# Reading an antibody interface, one step at a time

The target is a bacterial DUF4143 domain-containing protein, and the binder is an antibody Fv.

Target sequence: MSYYRTPAGVEIDFIIETAKRRPGSDPRVVAVEVKRAERWDRAWEKALLSLSASAGVKVERMIGVYCGTRAYRFGDVQVWPVADFVKALYGGDVF

Starting design: VH: QVQLQQPGAELVQPGTSVRLSCKASGYDLFLHSIHWVKQRPGQGLEWIGEIALLFDEINYNEKFKTKATLTVDKSSSTAYMQLSSLTSEDSAVYYCTRENLLFNWFEYWGQGTLVTVSA VL: DIQMTQSPASLSASVGETVTITCRASGNKIKYVAWYQQKQGKSPQLLVYNTDTLTDGVPSRFSGSESGTQYSLKINSLQPEDFGSYYCQHASNSRWTFGSGTKLELK

This is the structural model for those sequences.
């Protein structure tokens, strides 16, 4: 996992590279934005959407993680409670 | 390892209902959607719908909205699809399948249940 | 809803040939597609996802690509085990749509 910032100052908390980079092709990633808040703010999706629109990377999924209790799907962005996201990570689906 | 187990066949009469089962193992059924796909003999694949417990959502292809009803029994880790008012058009193989956390694509498939509607 | 039109509907090819199957969405540009292989009497298997990423264990003779509004699956140096049906798929906003399918027959 790694921290990522675009030249435009967009910051993503985690980038998970999902496949080995092929010569001449963009890296393939899952972008994850983590917030300590108990209520999700739709404005926080802008960093994910901006990365997804960027050249030089292929964003395969966009995930927001927060401290609330409900999960949401907002277009191509999934929002997960941290407890459920951690369970999914330990289940091996991410790696 | 992820497995989706389906019975091989169901023989049913026209005008009745049938409930197809899909037993999930190797993962937490709460965390991942279960999808259902229809394939008539010699035909292509049609998406029927999904049940996504994590998001508290059930989404249907409009074509199947009055034909299919999706449910889950969490205690047995089993997803169900009920098909109502059966006709010969419902004779098909029905697959359950699961998407991956990282992708919106169907990586895991059941073996399919052949439903035959005949008098 | 988006319909996915595949071309050709069927084709026959010899072992060692290179074939290309194409898929086009009706009415709208789509971002990513997946490709599935289905052998006779078997469940579909995910072959390529997110347009050009091979599923683990898929031979490198398979490749996915996009050009304009068209998505392609290419099979280099066709092998006897490659026969069957191929389907493209689009997914967006809680909708999953399969292409019409291509039946690949080996000689």
């Amino acid at each position: 996992m790694s921290y990522y910032r675009t030249p435009a100052g967009v910051e993503i908390d985690f980038i998970i590279e999902t496949a080995k980079r092929r010569p001449g092709s963009d890296p393939r990633v899952v972008a994850v934005e983590v917030k300590r808040a108990e209520r999700w703010d739709r404005a926080w999706e802008k960093a994910l959407l901006s990365l997804s629109a960027s050249a030089g990377v292929k964003v395969e999924r966009m995930i927001g993680v927060y401290c609330g209790t409900r999960a949401y799907r907002f277009g191509d962005v999934q929002v997960w409670p941290v407890a459920d996201f951690v369970k999914a990570l330990y289940g091996g689906d991410v790696f | 390892q992820v497995q989706l187990q389906q019975p091989g066949a169901e023989l049913v009469q026209p005008g009745t209902s049938v409930r197809l089962s899909c037993k999930a193992s190797g993962y937490d059924l709460f965390l991942h959607s279960i999808h259902w796909v229809k394939q008539r003999p010699g035909q292509g694949l049609e998406w029927i719908g999904e049940i996504a417990l994590l998001f508290d959502e059930i989404n249907y292809n409009e074509k199947f909205k009055t034909k299919a009803t999706l449910t889950v029994d969490k205690s047995s880790s089993t997803a169900y699809m009920q098909l109502s008012s059966l006709t010969s058009e419902d004779s098909a193989v029905y697959y359950c399948t699961r998407e991956n956390l990282l992708f919106n694509w169907f990586e895991y498939w059941g073996q399919g249940t052949l439903v035959t509607v005949s008098a | 809803d988006i319909q996915m039109t595949q071309s050709p509907a069927s084709l026959s090819a010899s072992v060692g040939e290179t074939v290309t199957i194409t898929c086009r969405a009706s009415g709208n540009k789509i971002k990513y597609v997946a490709w599935y292989q289905q052998k006779q009497g078997k469940s579909p298997q995910l072959l390529v996802y997110n347009t050009d990423t091979l599923t683990d264990g898929v031979p490198s003779r398979f490749s996915g690509s996009e050009s304009g509004t068209q998505y392609s699956l290419k099979i280099n140096s066709l092998q006897p085990e490659d026969f069957g049906s191929y389907y493209c798929q689009h997914a967006s906003n809680s909708r999953w749509t399969f292409g019409s399918g291509t039946k690949l027959e080996l000689k």

The structures and outcomes here all come from computation, and none has been checked by experiment. Numbering runs sequentially along each chain.

At the start, heavy-chain Leu31, Leu54, Phe55 and Leu101 cover a target surface that includes Ala71, Tyr72, Trp80 and Ala88. Heavy-chain Glu50 and Glu57 form salt bridges with target Arg73, while the light chain reaches target Arg22, Arg28 and Glu60.

Each step changes the template, meaning the best design so far, and is compared with it.

## Step 1

In what direction, if any, would light-chain Lys31Gln move binding?

Prediction: Neither; it stays put.

In CDR-L1, lysine hydrogen-bonds to target Ser52, and glutamine bonds to that residue's backbone. One polar link replaces another, suggesting the charge matters little. The template stays.

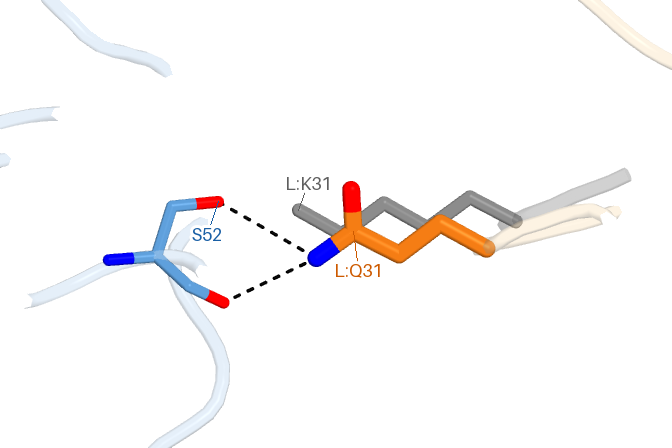
Light-chain Lys31Gln beside target Ser52, with the old side chain gray, the new one orange and the target blue. Each close-up shows one of several predicted models, with close polar atoms joined by dashes; some don't hold up in repeat predictions, and the text doesn't count them.

## Step 2

Suppose heavy-chain Phe30Thr and light-chain Thr53Val were introduced. What would happen to binding?

Prediction: Probably little change.

Heavy-chain Phe30 only grazes target Asp84, so threonine gives up little. Light-chain Val53 turns a glancing contact with target Arg28 into packing, but the pair brings no net gain and is dropped.

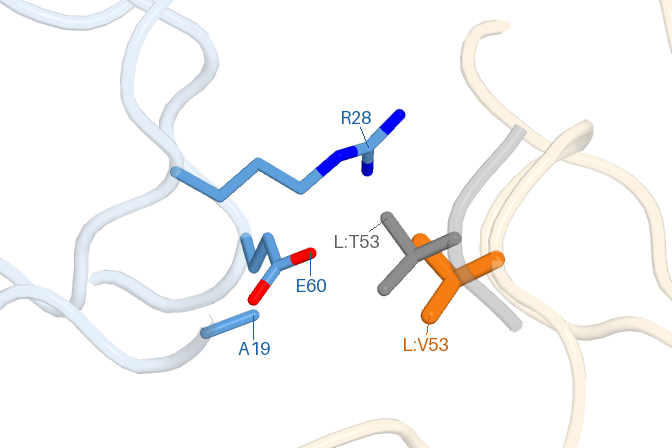
Light-chain Thr53Val near target Ala19, Arg28 and Glu60.

## Step 3

Would heavy-chain Glu57Leu/Phe103Leu count as affinity-maturing?

Prediction: No, affinity stays flat.

Leu57 in CDR-H2 gives up the salt bridge to target Arg73 but still lies against it. Leu103 in CDR-H3 packs against target Thr18 and Glu60, as phenylalanine does. New polar links, including heavy-chain Glu99 to target Arg61, may offset the lost bridge. The template stands.

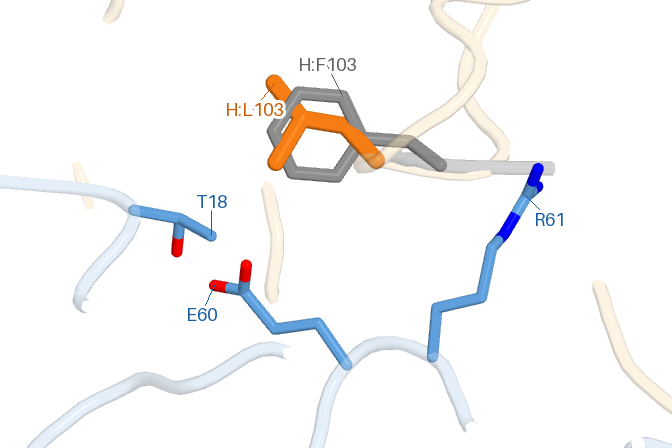
Heavy-chain Phe103Leu with target Thr18, Glu60 and Arg61.

## Step 4

Is heavy-chain Phe30Tyr/Phe55Gln likely to gain or lose affinity?

Prediction: Likely to lose a great deal.

Position 30 stays marginal. In CDR-H2, Phe55 spreads across target Ala71, Tyr72, Arg73 and Gln78, whereas glutamine keeps only Arg73. Losing that broad nonpolar face is the likelier cause, and the pair is discarded.

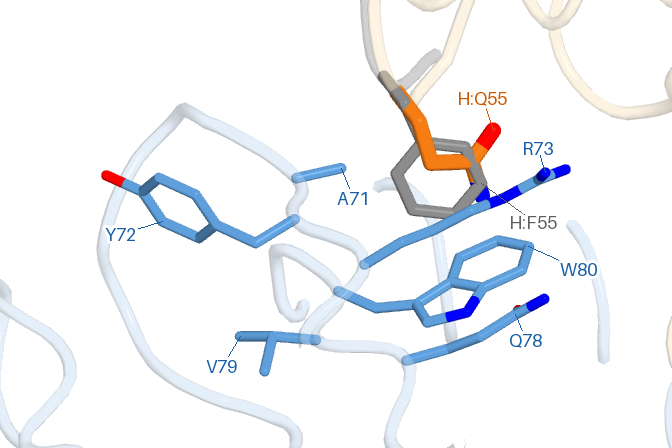
Heavy-chain Phe55Gln among target Ala71, Tyr72, Arg73 and Gln78.

## Step 5

Which better describes heavy-chain Arg98Ser/Leu101Pro: stronger than the template, or weaker?

Prediction: Neither; it binds equivalently.

Arg98 only brushes target Asp93. Pro101 loses leucine's packing against target Trp80, Asp93 and Val94, and its backbone hydrogen bond moves from target Arg61 to Gln78. The contacts do not explain why these losses cost so little. Neither change is kept.

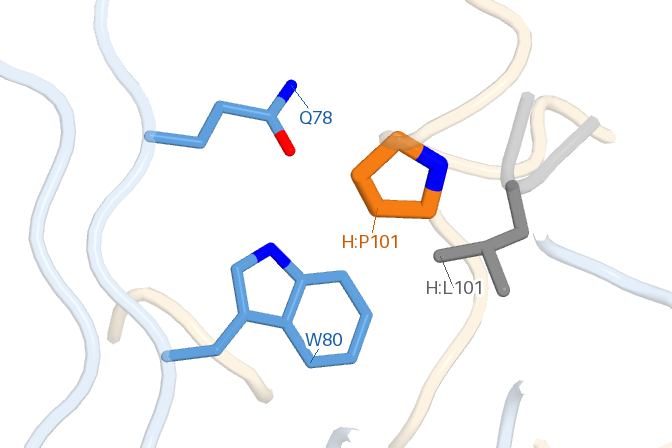
Heavy-chain Leu101Pro near target Gln78 and Trp80, with the old binder overlaid on the new pose.

## Step 6

True or false: heavy-chain Phe103Arg would outperform the template.

Prediction: True, it would.

Phenylalanine rests against target Thr18 and Glu60. Arginine instead hydrogen-bonds to the backbone of Phe95, the target's last residue. A long, positive side chain plausibly suits this acidic neighborhood better than a nonpolar one. This becomes the template.

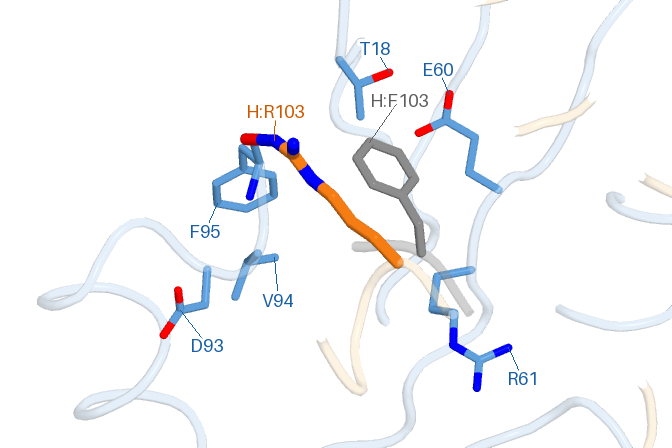
Heavy-chain Phe103Arg with target Thr18, Glu60 and Phe95.

## Step 7

Which way, if any, would heavy-chain Leu102Thr and light-chain Tyr32Trp move binding?

Prediction: Neither way.

Heavy-chain Leu102 touches target Ile63, Trp80 and Val94, while the smaller threonine retains only Val94. Light-chain Trp32 exchanges tyrosine's hydrogen bond to the target Val59 backbone for packing against Lys58. Gains and losses may cancel, and the template is unchanged.

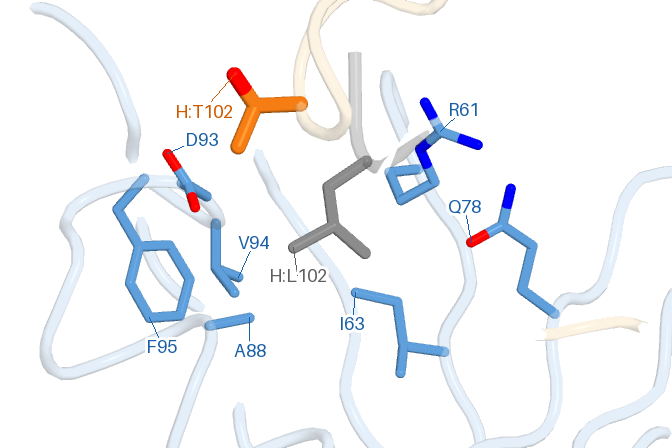
Heavy-chain Leu102Thr near target Ile63 and Val94.

## Step 8

Suppose light-chain Tyr49Arg were introduced. How would binding respond?

Prediction: Probably hardly at all.

This framework tyrosine skims target Glu60, and arginine forms a salt bridge with it. Pairing charges means stripping water from both, which may cancel the benefit. The change is left behind.

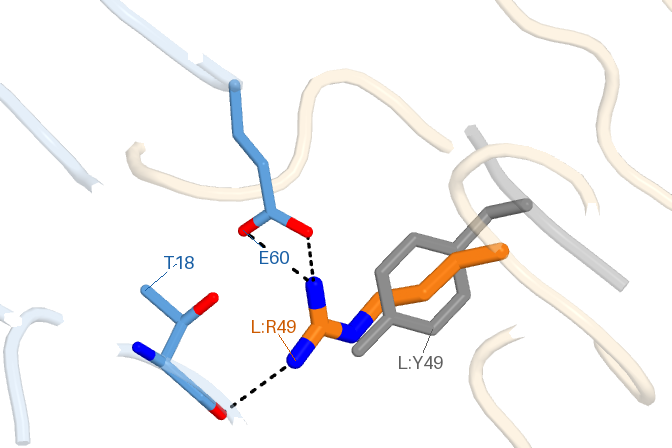
Light-chain Tyr49Arg beside target Thr18 and Glu60.

## Step 9

Would heavy-chain Phe55Leu mature affinity?

Prediction: No, it erodes affinity sharply.

Leucine still meets target Ala71, Tyr72 and Arg73, but no longer Gln78. This single change shows that nonpolar character alone is not enough. Together with the glutamine variant, it suggests the site needs the ring's breadth and flatness. Phe55 stays.

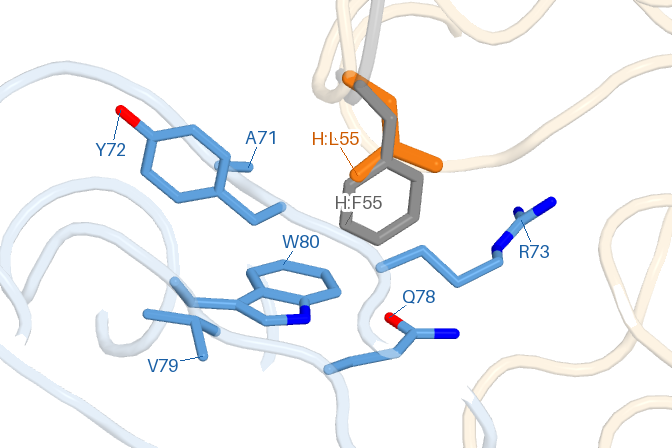
Heavy-chain Phe55Leu among target Ala71, Tyr72, Arg73 and Gln78.

## Step 10

Would heavy-chain Glu99Asn with light-chain Tyr32Leu gain or lose affinity?

Prediction: Likely to gain.

Light-chain Leu32 packs against target Glu60, replacing the hydrogen bond to Val59. Heavy-chain position 99 has no stable target contact before or after, though removing its charge may help CDR-H3 settle near acidic target residues. Heavy-chain Asn100 gains a hydrogen bond to target Asp93 as heavy-chain His32 loses one. The credit cannot be divided, and both changes enter the template.

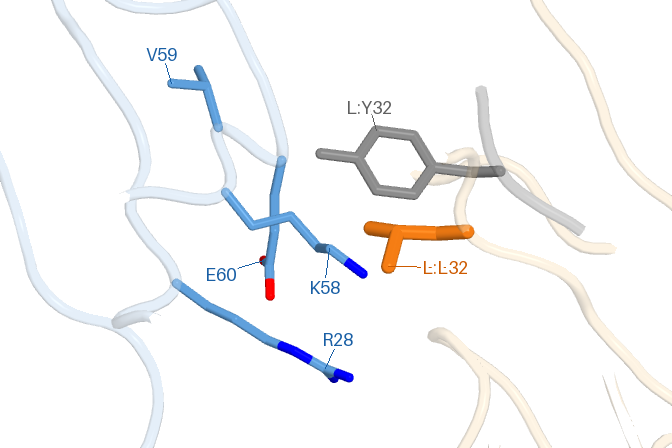
Light-chain Tyr32Leu with target Lys58, Val59 and Glu60.

## Step 11

Is heavy-chain Leu31Glu/Leu101Phe a stronger binder than the template, or a weaker one?

Prediction: A much weaker one.

Leu31 in CDR-H1 packs against target Trp80 and Lys87. Glutamate forms a salt bridge with Lys87 but leaves Trp80. Phe101 keeps leucine's contacts with target Gln78 and Trp80. A charge beside this nonpolar patch may be costly, although the larger ring could also contribute. Both are discarded.

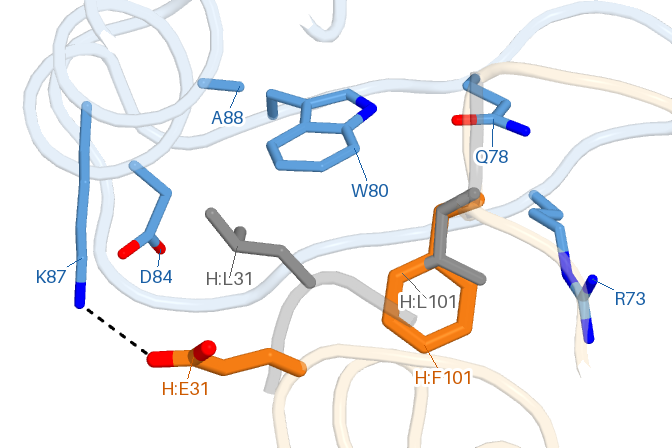
Heavy-chain Leu31Glu/Leu101Phe around target Gln78, Trp80 and Lys87.

## Step 12

True or false: heavy-chain Leu54Phe with light-chain Ile30Lys would beat the template.

Prediction: False, the two would tie.

Heavy-chain Phe54 covers target Ala71, Trp80 and Asp84, just as leucine does. Light-chain Lys30 replaces a faint contact with target Lys58 by a salt bridge to Asp26. Meanwhile, heavy-chain Asp28 approaches the like-charged target Asp93, perhaps offsetting any gain. The template holds.

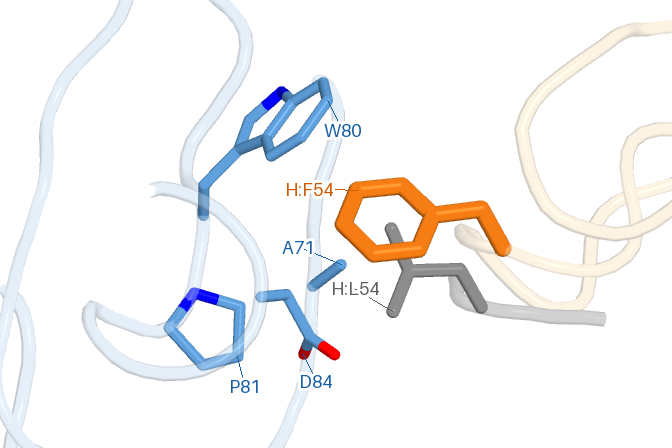
Heavy-chain Leu54Phe against target Ala71, Trp80 and Asp84.

## Step 13

In what direction would heavy-chain Leu101Phe and light-chain Ser94Phe move binding?

Prediction: Downward.

Heavy-chain Phe101 reaches beyond target Trp80 to Phe85, Ala88, Leu89 and Val94, and light-chain Phe94 packs against target Arg73, which serine scarcely meets. However, the pose shifts: heavy-chain Leu31 leaves target Trp80, and heavy-chain Asn100 leaves target Asp93. The extra bulk may disturb the overall fit, and neither change is kept.

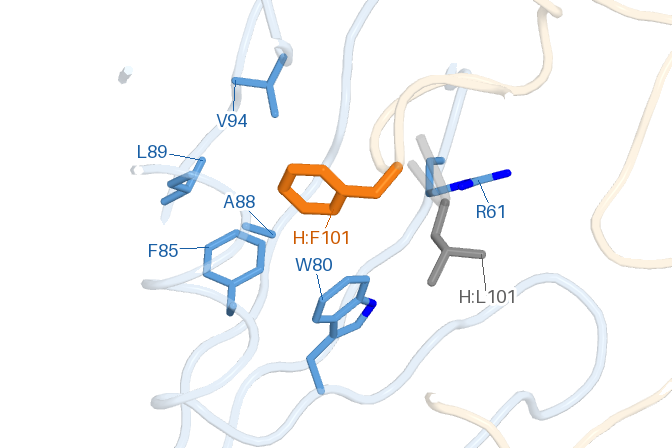
Heavy-chain Leu101Phe near target Trp80, Phe85, Leu89 and Val94, with the old binder overlaid on the new pose.

## Step 14

Suppose heavy-chain Glu57Pro were introduced. What would become of binding?

Prediction: It would probably weaken.

The salt bridge to target Arg73 disappears, and proline makes no lasting contact in its place. Its ring may also constrain the CDR-H2 backbone. Glu57 remains.

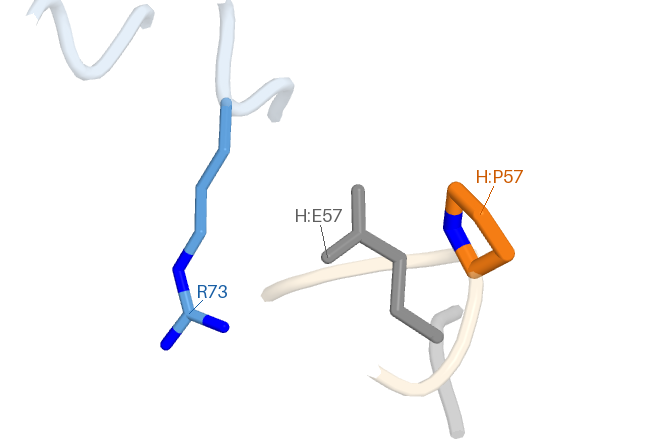
Heavy-chain Glu57Pro near target Arg73.

## Step 15

Would heavy-chain Glu57Thr be an affinity-maturing change?

Prediction: No, it lowers affinity.

Short, neutral threonine loses the salt bridge and hardly reaches target Arg73. Leucine, tolerated alongside another change in step 3, still packs there, so reach may matter as well as charge. The template keeps glutamate.

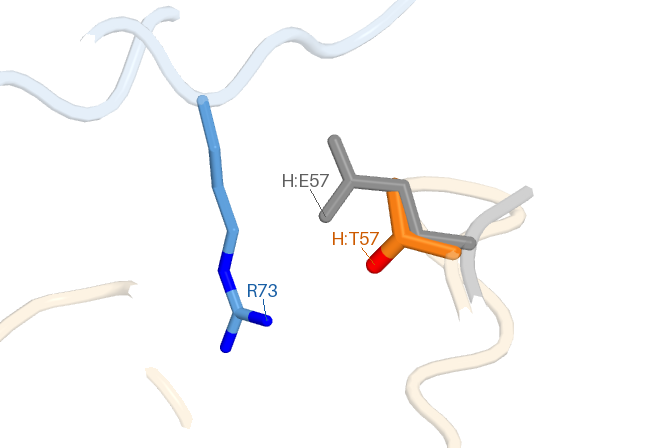
Heavy-chain Glu57Thr near target Arg73.

## Step 16

Is heavy-chain Asn104Ser/Glu107Asp likely to gain or lose affinity?

Prediction: Likely to gain.

By now Asn104 in CDR-H3 has no persistent target contact. The smaller serine nestles against target Glu60, hydrogen-bonding through both backbone and side chain. Position 107 stays off the interface, so serine is the likelier contributor, though it is not tested alone. Both changes join the template.

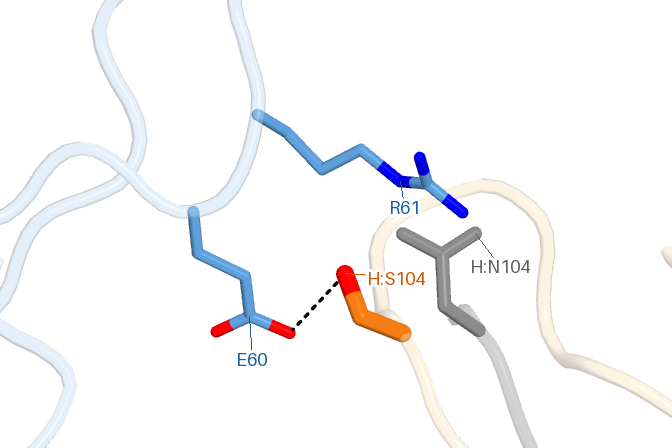
Heavy-chain Asn104Ser with target Glu60 and Arg61.

## Step 17

Which describes heavy-chain Leu102Phe/Trp105Tyr: stronger than the template, or weaker?

Prediction: Weaker.

Leu102 now sits among target Trp80, Phe85, Ala88, Val94 and Phe95. Phenylalanine adds target Ile63 but loses Phe95, while Tyr105 gives up most of tryptophan's contact with target Glu60. Heavy-chain Arg103 also loses the salt bridge it has acquired with Glu60. Either change could be unsettling the loop, and both are dropped.

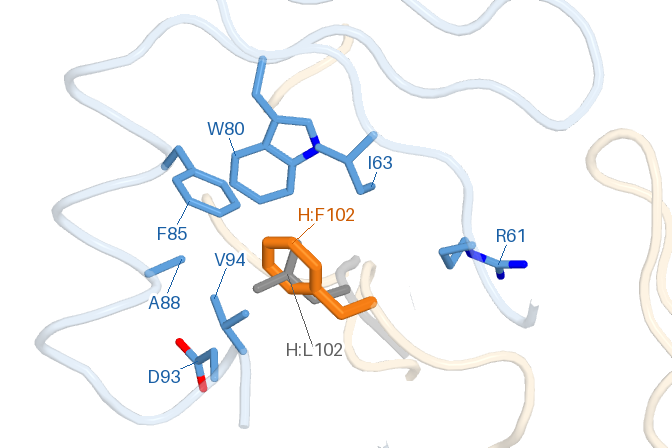
Heavy-chain Leu102Phe among target Ile63, Trp80, Phe85 and Val94.

## Step 18

True or false: heavy-chain Glu57Thr/Leu102Phe would outperform the template.

Prediction: False, it would underperform.

Thr57 offers target Arg73 a hydrogen bond in place of packing and a salt bridge. Phe102 adds target Ile63 and Leu89 to leucine's contacts, but heavy-chain Arg103 loses its hold on target Val94. Since Glu57Thr is already unfavorable alone, phenylalanine's share is uncertain. The template stays.

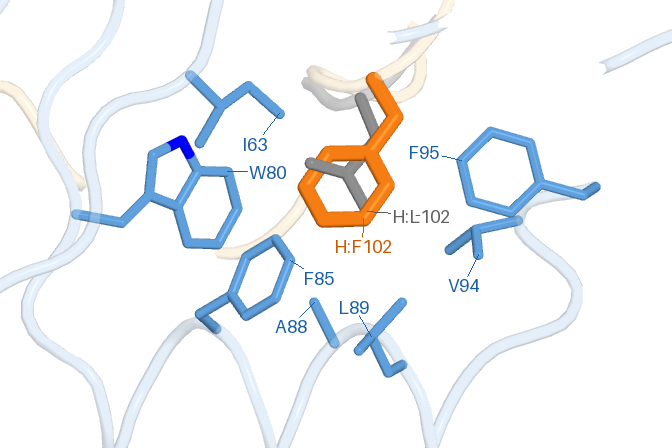
Heavy-chain Leu102Phe among target Ile63, Trp80, Leu89 and Val94.

## The resulting design

The best design comes from step 16. It carries heavy-chain Glu99Asn/Phe103Arg/Asn104Ser/Glu107Asp and light-chain Tyr32Leu, and is predicted to bind far better than the start, with a confidently modelled interface.

Final design: VH: QVQLQQPGAELVQPGTSVRLSCKASGYDLFLHSIHWVKQRPGQGLEWIGEIALLFDEINYNEKFKTKATLTVDKSSSTAYMQLSSLTSEDSAVYYCTRNNLLRSWFDYWGQGTLVTVSA VL: DIQMTQSPASLSASVGETVTITCRASGNKIKLVAWYQQKQGKSPQLLVYNTDTLTDGVPSRFSGSESGTQYSLKINSLQPEDFGSYYCQHASNSRWTFGSGTKLELK

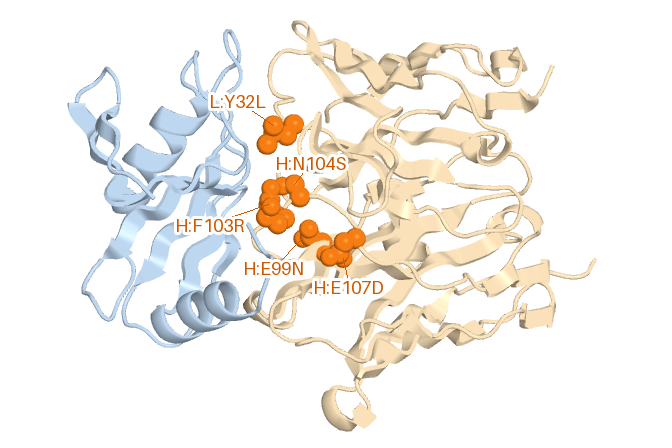
The whole final complex, with the target pale blue, the binder pale orange and side chains that differ from the start as orange spheres.

## What this target wants

The predictions favor nonpolar cover around target Trp80. Heavy-chain Phe55 is the clearest requirement, spanning target Ala71, Tyr72, Arg73 and Gln78, and neither leucine nor glutamine substitutes for it. Heavy-chain leucines at 31, 54, 101 and 102 complete the patch.

Beside it, the predictions favor a long side chain at heavy-chain 57, with glutamate joining heavy-chain Glu50 in pairing with target Arg73. Around target Glu60 and the end of the target chain, they favor heavy-chain Arg103. Heavy-chain Ser104 and light-chain Leu32 also meet Glu60, though each arrives with a second change.

They disfavor proline or threonine at heavy-chain 57. On weaker evidence from paired changes, they also disfavor glutamate at heavy-chain 31 and phenylalanine at heavy-chain 101 or 102. An extra salt bridge or more packing is no assurance of better predicted binding, especially when neighboring contacts are lost.